# Designing a minibinder for a Bacillaceae enoyl-CoA hydratase/isomerase family protein

Target sequence: MSNVVLGEKQGDGSLLITINRPEKRNAINYEVMERLGDVLSDAESDETVKMLMLTGRVDAAFCSGGDLSEFHTLPTEKEAYKMLSKMGMVVNKLATFPKPTAAFLNGTAVGEGAEFAAACDYRIARENSRFGFIQGK

Starting design: GALDLSKLSTEDTREQKVLIVELFQDARAEGLYLDGIEPRQLMKFFRALFPDASEEERREGAEELADILNDLVDEGASREEIVEALESL

Here is the predicted structure of the unmutated complex.
Amino acid sequence: MSNVVLGEKQGDGSLLITINRPEKRNAINYEVMERLGDVLSDAESDETVKMLMLTGRVDAAFCSGGDLSEFHTLPTEKEAYKMLSKMGMVVNKLATFPKPTAAFLNGTAVGEGAEFAAACDYRIARENSRFGFIQGK
Amino acid sequence: GALDLSKLSTEDTREQKVLIVELFQDARAEGLYLDGIEPRQLMKFFRALFPDASEEERREGAEELADILNDLVDEGASREEIVEALESL
Repeated sequence: MSNVVLGEKQGDGSLLITINRPEKRNAINYEVMERLGDVLSDAESDETVKMLMLTGRVDAAFCSGGDLSEFHTLPTEKEAYKMLSKMGMVVNKLATFPKPTAAFLNGTAVGEGAEFAAACDYRIARENSRFGFIQGK
Repeated sequence: GALDLSKLSTEDTREQKVLIVELFQDARAEGLYLDGIEPRQLMKFFRALFPDASEEERREGAEELADILNDLVDEGASREEIVEALESL
């Protein structure tokens, strides 16, 4: 099983969460949504975690949005709605997270990727890259 | 402002503010692009600790806290200095 979401405690009380699908420009599929939801729930209750940092795997997009290849395999509107609702719930869990959150914009953030970046309290970008996207452009 | 900011220096919430200051200090040392700490980014602390206050009262408190934290960032304050400043709120 691939680790599509990595969580690494940094030793200073921060947890670095990395979306790890670089071959797909860190697009969000169902597994990413489930794993990110689990990581957020664990981090909320973990007293050693004081702050969250969210990024995409180095040298790839921050997050290119929802993985459309999985949407093409959904057989009904009801199943598509369930998937979009799940995405919304994870974004909302990040937006309402009770501890500080920061997005490290290592690359492009579009669609749901832009929603994740906007959900964080802080957004940090490298000036010498194509990371010009902050709070919806 | 009207709010008693000493509530912001409880053990858990104090460590979070230390990490926020250190995040901005580290980002600046790395040449990363940041504006200063903005009051709206601190509102979750005020909504949690002052649930009965008005939004205006919370915003005024957040402005006060943002000024303090930004000064600590600008000074390059050590962790110990940051903790001491927060304890003196």

All structures and outcomes here come from computational prediction, and none has been confirmed by experiment.

## Variant 1

Problem: What happens when the binder receives Gln16→Phe in helix 2 and Tyr33→Gln in a loop?

Solution: Computed binding goes down sharply, and no reliable pose emerges. Gln16 lies against target Lys50 and Pro100, where a rigid ring may not fit. Tyr33 hydrogen-bonds to target Ala125 through its backbone, which glutamine could also do. That makes position 16 the likelier cause, though neither change is isolated. The starting sequence remains the working design, the best so far.

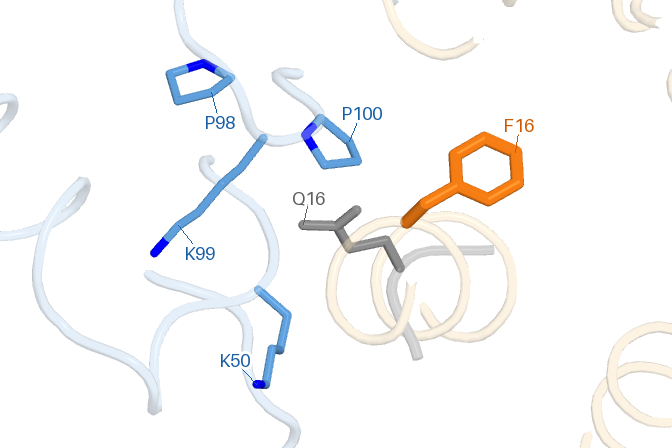
Gln16→Phe on the earlier pose near target Lys50 and Pro100, with the old side chain gray, the new one orange and target residues blue. Here and below, any dashes link polar atoms that lie close in one sampled model; the text goes by what most predictions agree on, which may be fewer bonds.

## Variant 2

Problem: How does the binder respond to Gly31→Arg in a loop and Arg79→Met in helix 5?

Solution: Predicted affinity is far lower, so both changes are dropped. The binder cannot be placed with confidence. Gly31 only grazes target Glu127 and Arg79 has no lasting target contact, so the contacts do not explain the result.

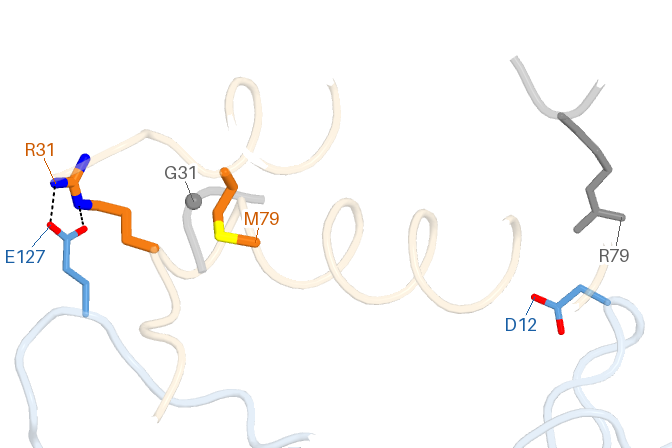
Gly31→Arg and Arg79→Met, with target Asp12 and Glu127.

## Variant 3

Problem: What does Leu23→Ala do in the binder's helix 2?

Solution: It is predicted to destabilize the complex severely and is discarded. Leu23 rests on Met51, Phe104 and Ile124, a hydrophobic patch on the target's strands. Alanine is probably too short to cover it, and this change alone leaves the pose uncertain.

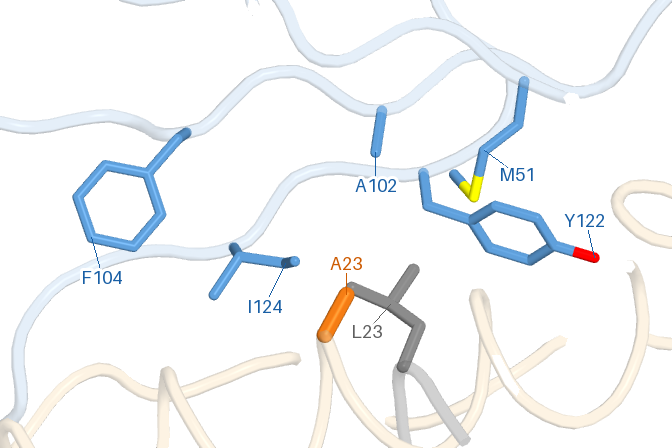
Leu23→Ala, with target Met51, Phe104 and Ile124.

## Variant 4

Problem: How does the binder fare with Glu15→Asp in helix 2 and Arg40→Tyr in helix 3?

Solution: Computed binding goes up, and this becomes the working design. Arg40 sits close to target Arg123, positive charge beside positive charge, whereas Tyr40 hydrogen-bonds to it. Asp15 still touches target Lys50 but lacks the glutamate's salt bridge, and binder Ile20 loses contact with target Met51. Relief of repulsion plausibly outweighs these losses, although the changes are not tested separately.

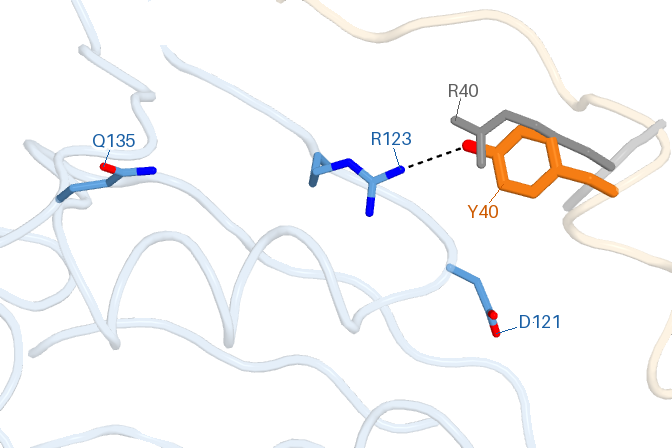
Arg40→Tyr, with target Asp121, Arg123 and Gln135.

## Variant 5

Problem: What follows from Leu19→Glu in binder helix 2 and Gln41→Arg in helix 3?

Solution: The variant is far inferior by the score and is set aside, with no dependable pose. Leu19 nestles among target Asp12, Gly13, Lys50 and Met51, where glutamate could bury a charge. Gln41 hydrogen-bonds to the backbone of target Asp121 and leans on Tyr122, a fit that the longer arginine might spoil.

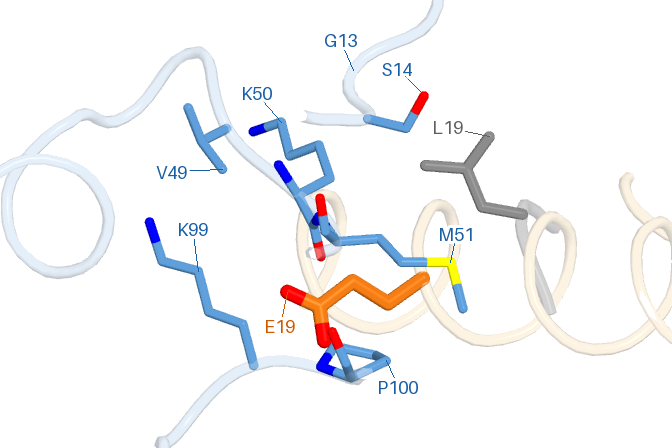
Leu19→Glu on the earlier pose, with target Gly13, Lys50 and Met51.

## Variant 6

Problem: What is the effect of Leu32→Asp in a binder loop and Lys44→Phe in helix 3?

Solution: Predicted affinity is much lower, and the working design stands. No clear pose is found. Leu32 contacts target Ile124, Ala125 and Arg126. Lys44 hydrogen-bonds to the backbone of target Phe97 and Lys99 and forms a salt bridge with Asp121. A phenylalanine side chain can make none of those polar bonds.

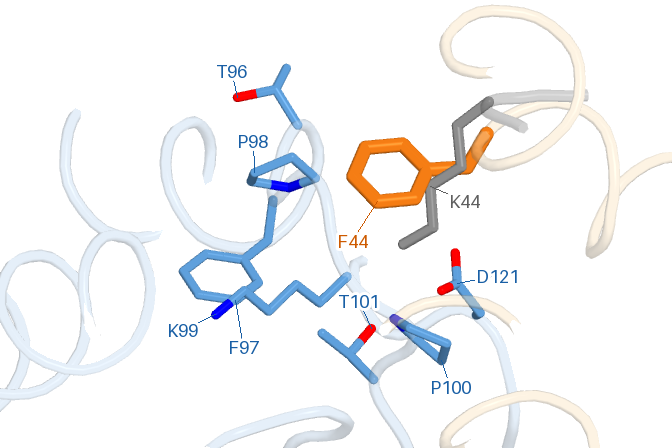
Lys44→Phe on the earlier pose, with target Phe97, Lys99 and Asp121.

## Variant 7

Problem: What if the binder takes Asp15→Glu in helix 2 and Lys44→Arg in helix 3?

Solution: Computed binding goes down steeply, and neither change is kept. Yet Glu15 regains the salt bridge with target Lys50, and Arg44 retains the bonds to target Phe97, Lys99 and Asp121. The contacts do not account for the drop. Since the starting design also has Glu15, a poorer fit of arginine's broad tip is a reasonable guess.

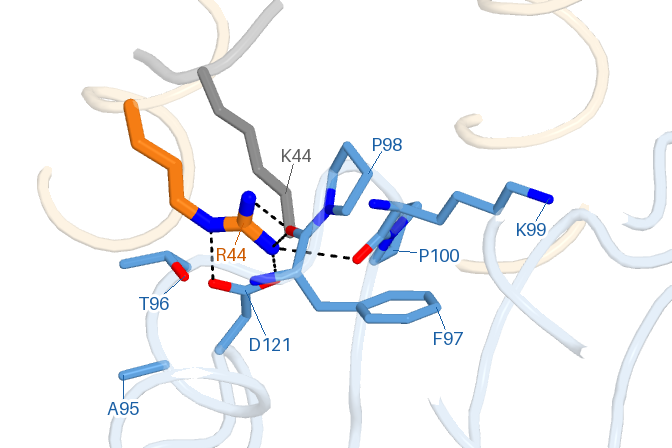
Lys44→Arg, with target Phe97, Lys99 and Asp121.

## Variant 8

Problem: How does Leu19→Ser in binder helix 2 fare together with Lys44→Arg in helix 3?

Solution: The pair is predicted to destabilize the complex greatly and is rejected. Unlike variant 7, which shares Arg44, this one has no trustworthy pose. Small, polar serine probably cannot replace leucine's packing around target Gly13 and Met51.

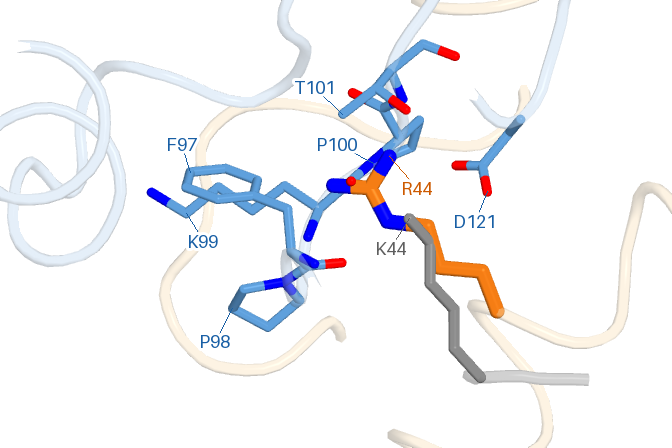
Lys44→Arg on the earlier pose, with target Phe97, Pro100 and Asp121.

## Variant 9

Problem: What do Asp12→His and Asp15→Asn do in the binder's helix 2?

Solution: Predicted affinity is far lower, so both aspartates stay. Binder Asp12 forms a salt bridge with target Lys50, and Asp15 lies against the same lysine. Removing both negative charges may leave this end of the helix unanchored, consistent with the unresolved pose.

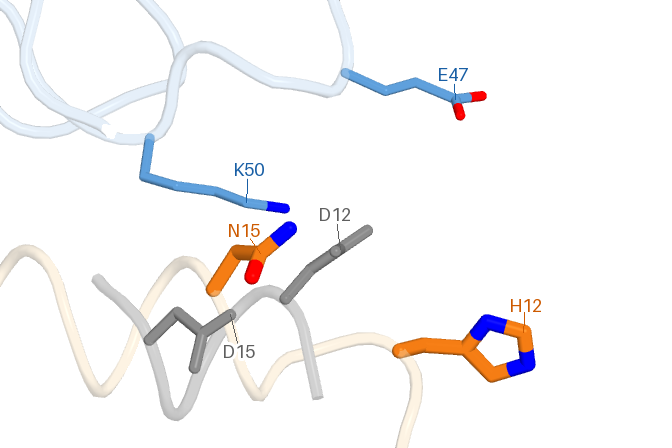
Asp12→His and Asp15→Asn on the earlier pose, with target Glu47 and Lys50.

## Variant 10

Problem: What comes of Leu32→Asp and Leu34→Val in the same binder loop?

Solution: The variant is superior by the score and becomes the working design. Asp32 keeps contact with target Ile124 and Arg126 but not Ala125, and its charge may suit the arginine. Val34 still touches Ile124, and binder Ile20 regains target Met51. Neither change can take sole credit, but the tolerance of Asp32 points to Lys44→Phe as the trouble in variant 6.

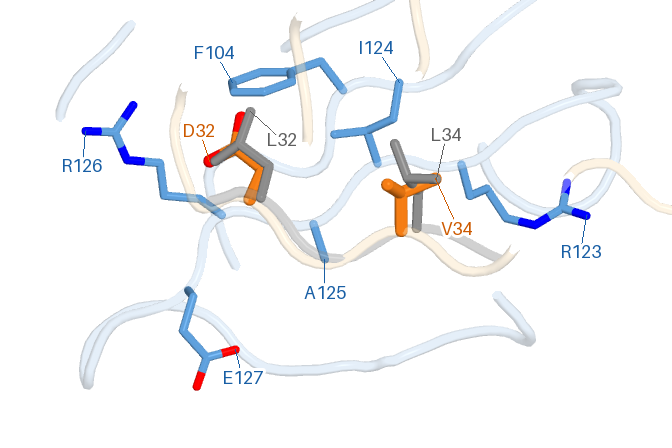
Leu32→Asp and Leu34→Val, with target Ile124, Ala125 and Arg126.

## Variant 11

Problem: What happens with Asp35→Gly in a binder loop?

Solution: Computed binding is essentially unchanged, and the change is not adopted. Neither side chain at position 35 engages the target consistently, which probably explains the indifference. Binder Leu19 loses its contact with target Lys50 at no evident cost.

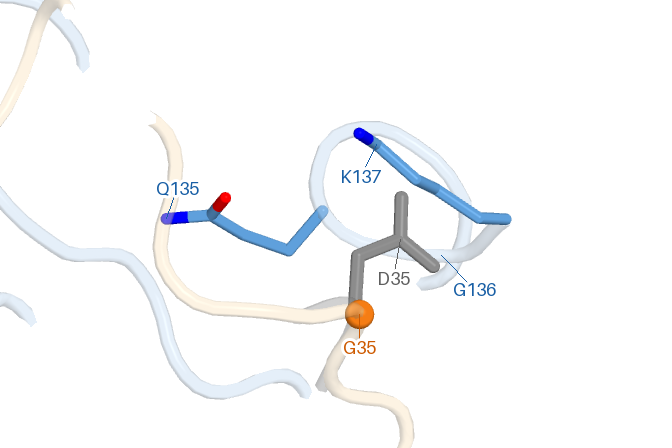
Asp35→Gly, with target Gln135, Gly136 and Lys137.

## Variant 12

Problem: How do Tyr33→His and Asp35→Glu affect that binder loop?

Solution: Predicted affinity stays about level, as does the working design. His33 gives up tyrosine's packing against target Ala125 and Phe133 but preserves the backbone hydrogen bond to Ala125. Glu35 makes no regular target contact. The backbone at position 33 appears to matter more than the particular ring.

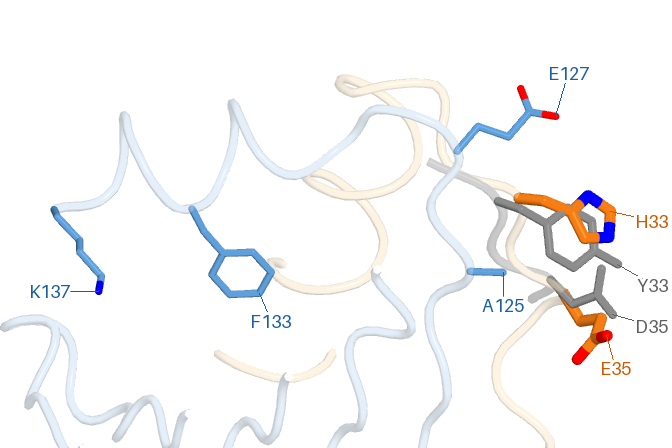
Tyr33→His and Asp35→Glu, with target Ala125, Phe133 and Lys137.

## Variant 13

Problem: What does Phe24→His do in the binder's helix 2?

Solution: It is predicted to stabilize the complex, and His24 joins the working design. Both rings lie against target Tyr122, so the gain belongs to this change but is not explained by a new contact. A smaller, more polar ring may suit the tyrosine's surroundings better.

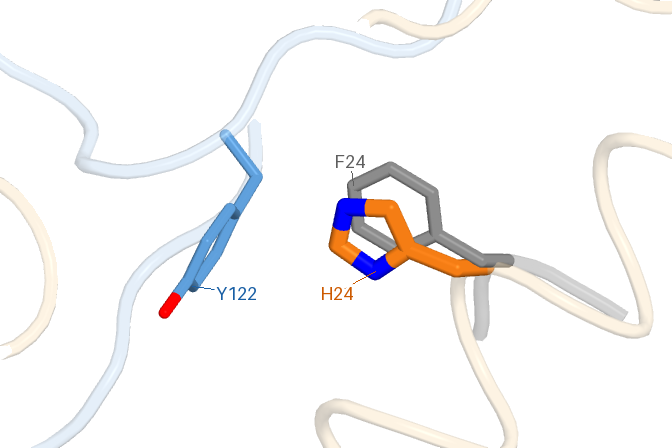
Phe24→His, with target Tyr122.

## Variant 14

Problem: How does binder helix 2 respond to Ile20→Leu and Leu23→Met?

Solution: Computed binding goes down, and the pair is left behind. Ile20 touches target Met51, Pro100 and Tyr122, while Leu20 reaches only Tyr122. Met23 trades target Phe104 for Met51 and Met53, keeping Ala102, Tyr122 and Ile124. Binder Tyr40 also loses its hydrogen bond to target Arg123. Shape seems to count here as well as hydrophobicity.

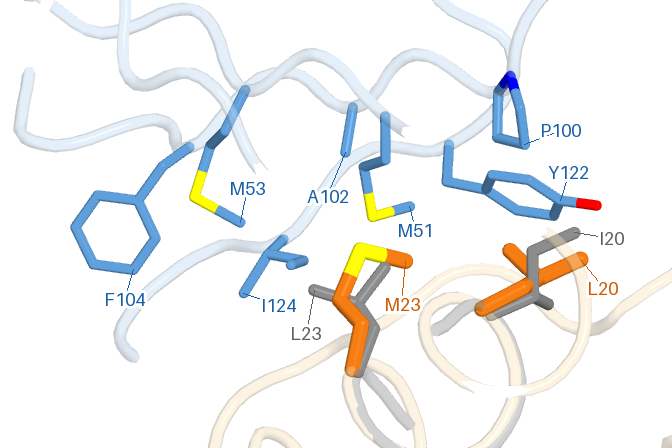
Ile20→Leu and Leu23→Met, with target Met51, Pro100, Phe104 and Tyr122.

## Variant 15

Problem: What results from Ala2→Pro near the binder's N-terminus and Asp12→Thr in helix 2?

Solution: The variant is markedly inferior by the score and is dropped. Its placement on the target is uncertain. Ala2 has no persistent target contact, so suspicion falls on Thr12, which cannot form aspartate's salt bridge with target Lys50.

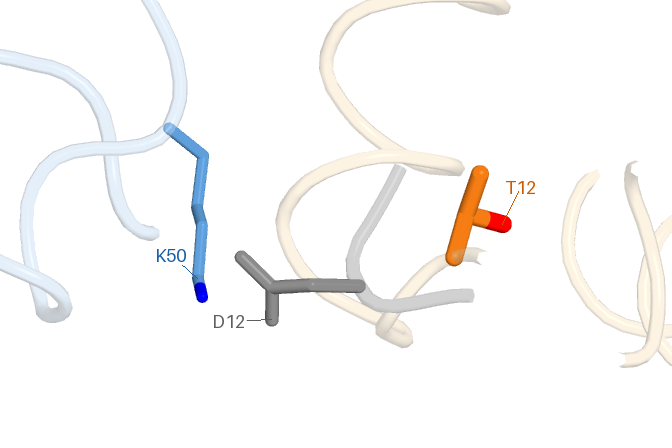
Asp12→Thr on the earlier pose, with target Lys50.

## Variant 16

Problem: What is the effect of Asp32→Tyr in the binder's loop?

Solution: Predicted affinity is about the same, so Asp32 stays. In the working design, it now forms a salt bridge with target Arg126. Tyrosine loses that bridge but adds packing against target Phe104 and Ala125, while still touching Ile124 and Arg126. The added surface apparently offsets the lost charge pairing.

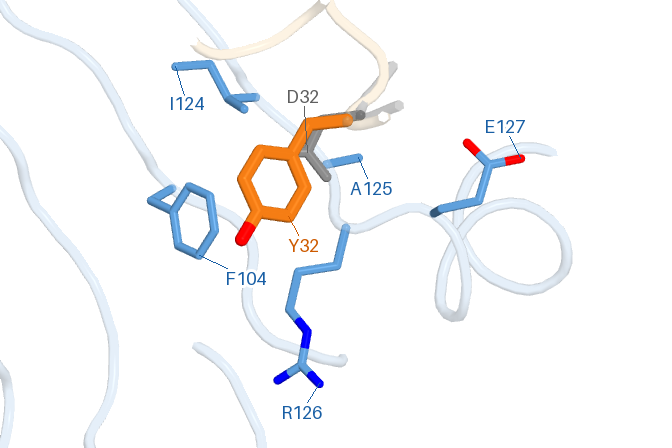
Asp32→Tyr, with target Phe104, Ile124, Ala125 and Arg126.

## Variant 17

Problem: What if Asp12→Thr is paired with Asp26→Asn, also in binder helix 2?

Solution: Computed binding goes down heavily, and both changes are discarded. Again no convincing pose appears. Asp26 has no stable target contact. Every variant replacing binder Asp12 ends this way, suggesting that its bridge to target Lys50 matters, although it is never changed alone.

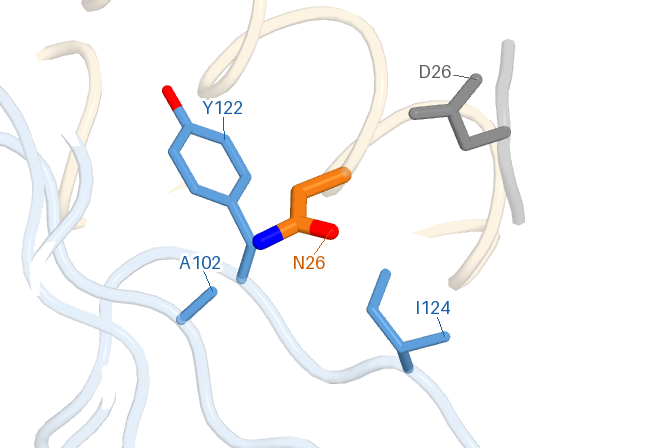
Asp26→Asn on the earlier pose, with target Ala102, Tyr122 and Ile124.

## Variant 18

Problem: How does the binder fare with Asp15→Ser and Gln16→Asn in helix 2?

Solution: The changes are predicted to destabilize the complex substantially and are not retained. The original residues lie against target Lys50, with Gln16 also reaching Pro100. In the shifted pose, Ser15 merely brushes target Asp12 and Ser14, and Asn16 skims Lys50 and Met51. Binder Ala27 loses target Ile124, and Tyr40 its bond to target Arg123. The shorter side chains may fail to keep the helix seated.

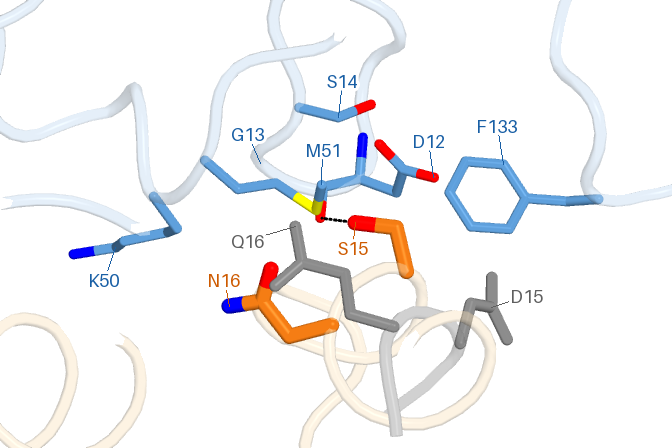
Asp15→Ser and Gln16→Asn, with the old binder laid onto the new pose beside target Asp12, Ser14, Lys50 and Met51.

## Variant 19

Problem: What follows from Val34→Ala in a binder loop and Lys44→Glu in helix 3?

Solution: Predicted affinity is much lower, and the working design is unchanged. No credible pose remains. Alanine offers less surface to target Ile124 than valine. Glu44 would face target Asp121 with a like charge and cannot donate lysine's hydrogen bonds to the backbone of Phe97 and Lys99, making it the likelier cause.

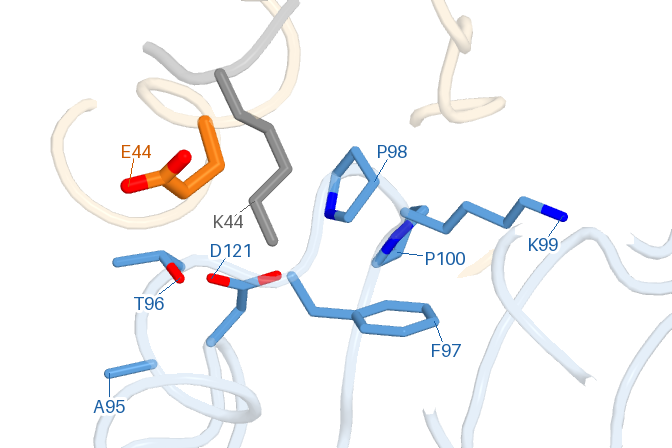
Lys44→Glu on the earlier pose, with target Phe97, Lys99 and Asp121.

## The final design

The best design overall is variant 13, carrying Glu15→Asp, Phe24→His, Leu32→Asp, Leu34→Val and Arg40→Tyr. Its predicted affinity is far higher than the starting design's, and its interface is modelled with confidence.

Final sequence: GALDLSKLSTEDTRDQKVLIVELHQDARAEGDYVDGIEPYQLMKFFRALFPDASEEERREGAEELADILNDLVDEGASREEIVEALESL

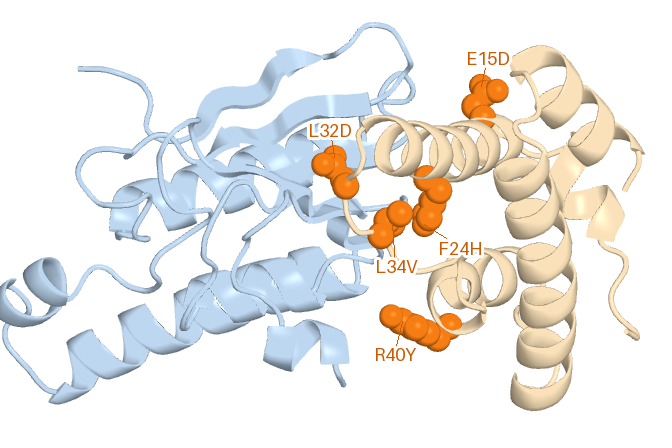
The final complex, with the target pale blue, the binder pale orange and side chains that differ from the start as orange spheres.

## What this target wants from a binder

The predictions favor a hydrophobic face on binder helix 2, with Leu19, Ile20 and Leu23 covering the target surface around Met51, Pro100, Phe104, Tyr122 and Ile124. Beside it, histidine at 24 suits target Tyr122 better than phenylalanine does.

They also favor polar anchors around that face. Binder Asp12, Asp15 and Gln16 meet target Lys50. In helix 3, Tyr40 bonds to target Arg123, Gln41 to the backbone of Asp121, and Lys44 to Asp121 and the backbone of Phe97 and Lys99.

The binder's loop is more permissive. Position 32 accepts aspartate or tyrosine, 33 keeps its backbone bond to target Ala125 with tyrosine or histidine, valine at 34 covers target Ile124, and 35 varies with little effect.

The predictions argue against shrinking Leu23, making position 19 polar, removing the charge at 12, replacing Gln16, placing a positive charge at 40, or exchanging Lys44, even for arginine. Of these warnings, only the first rests on an isolated change; the others are inferred from pairs.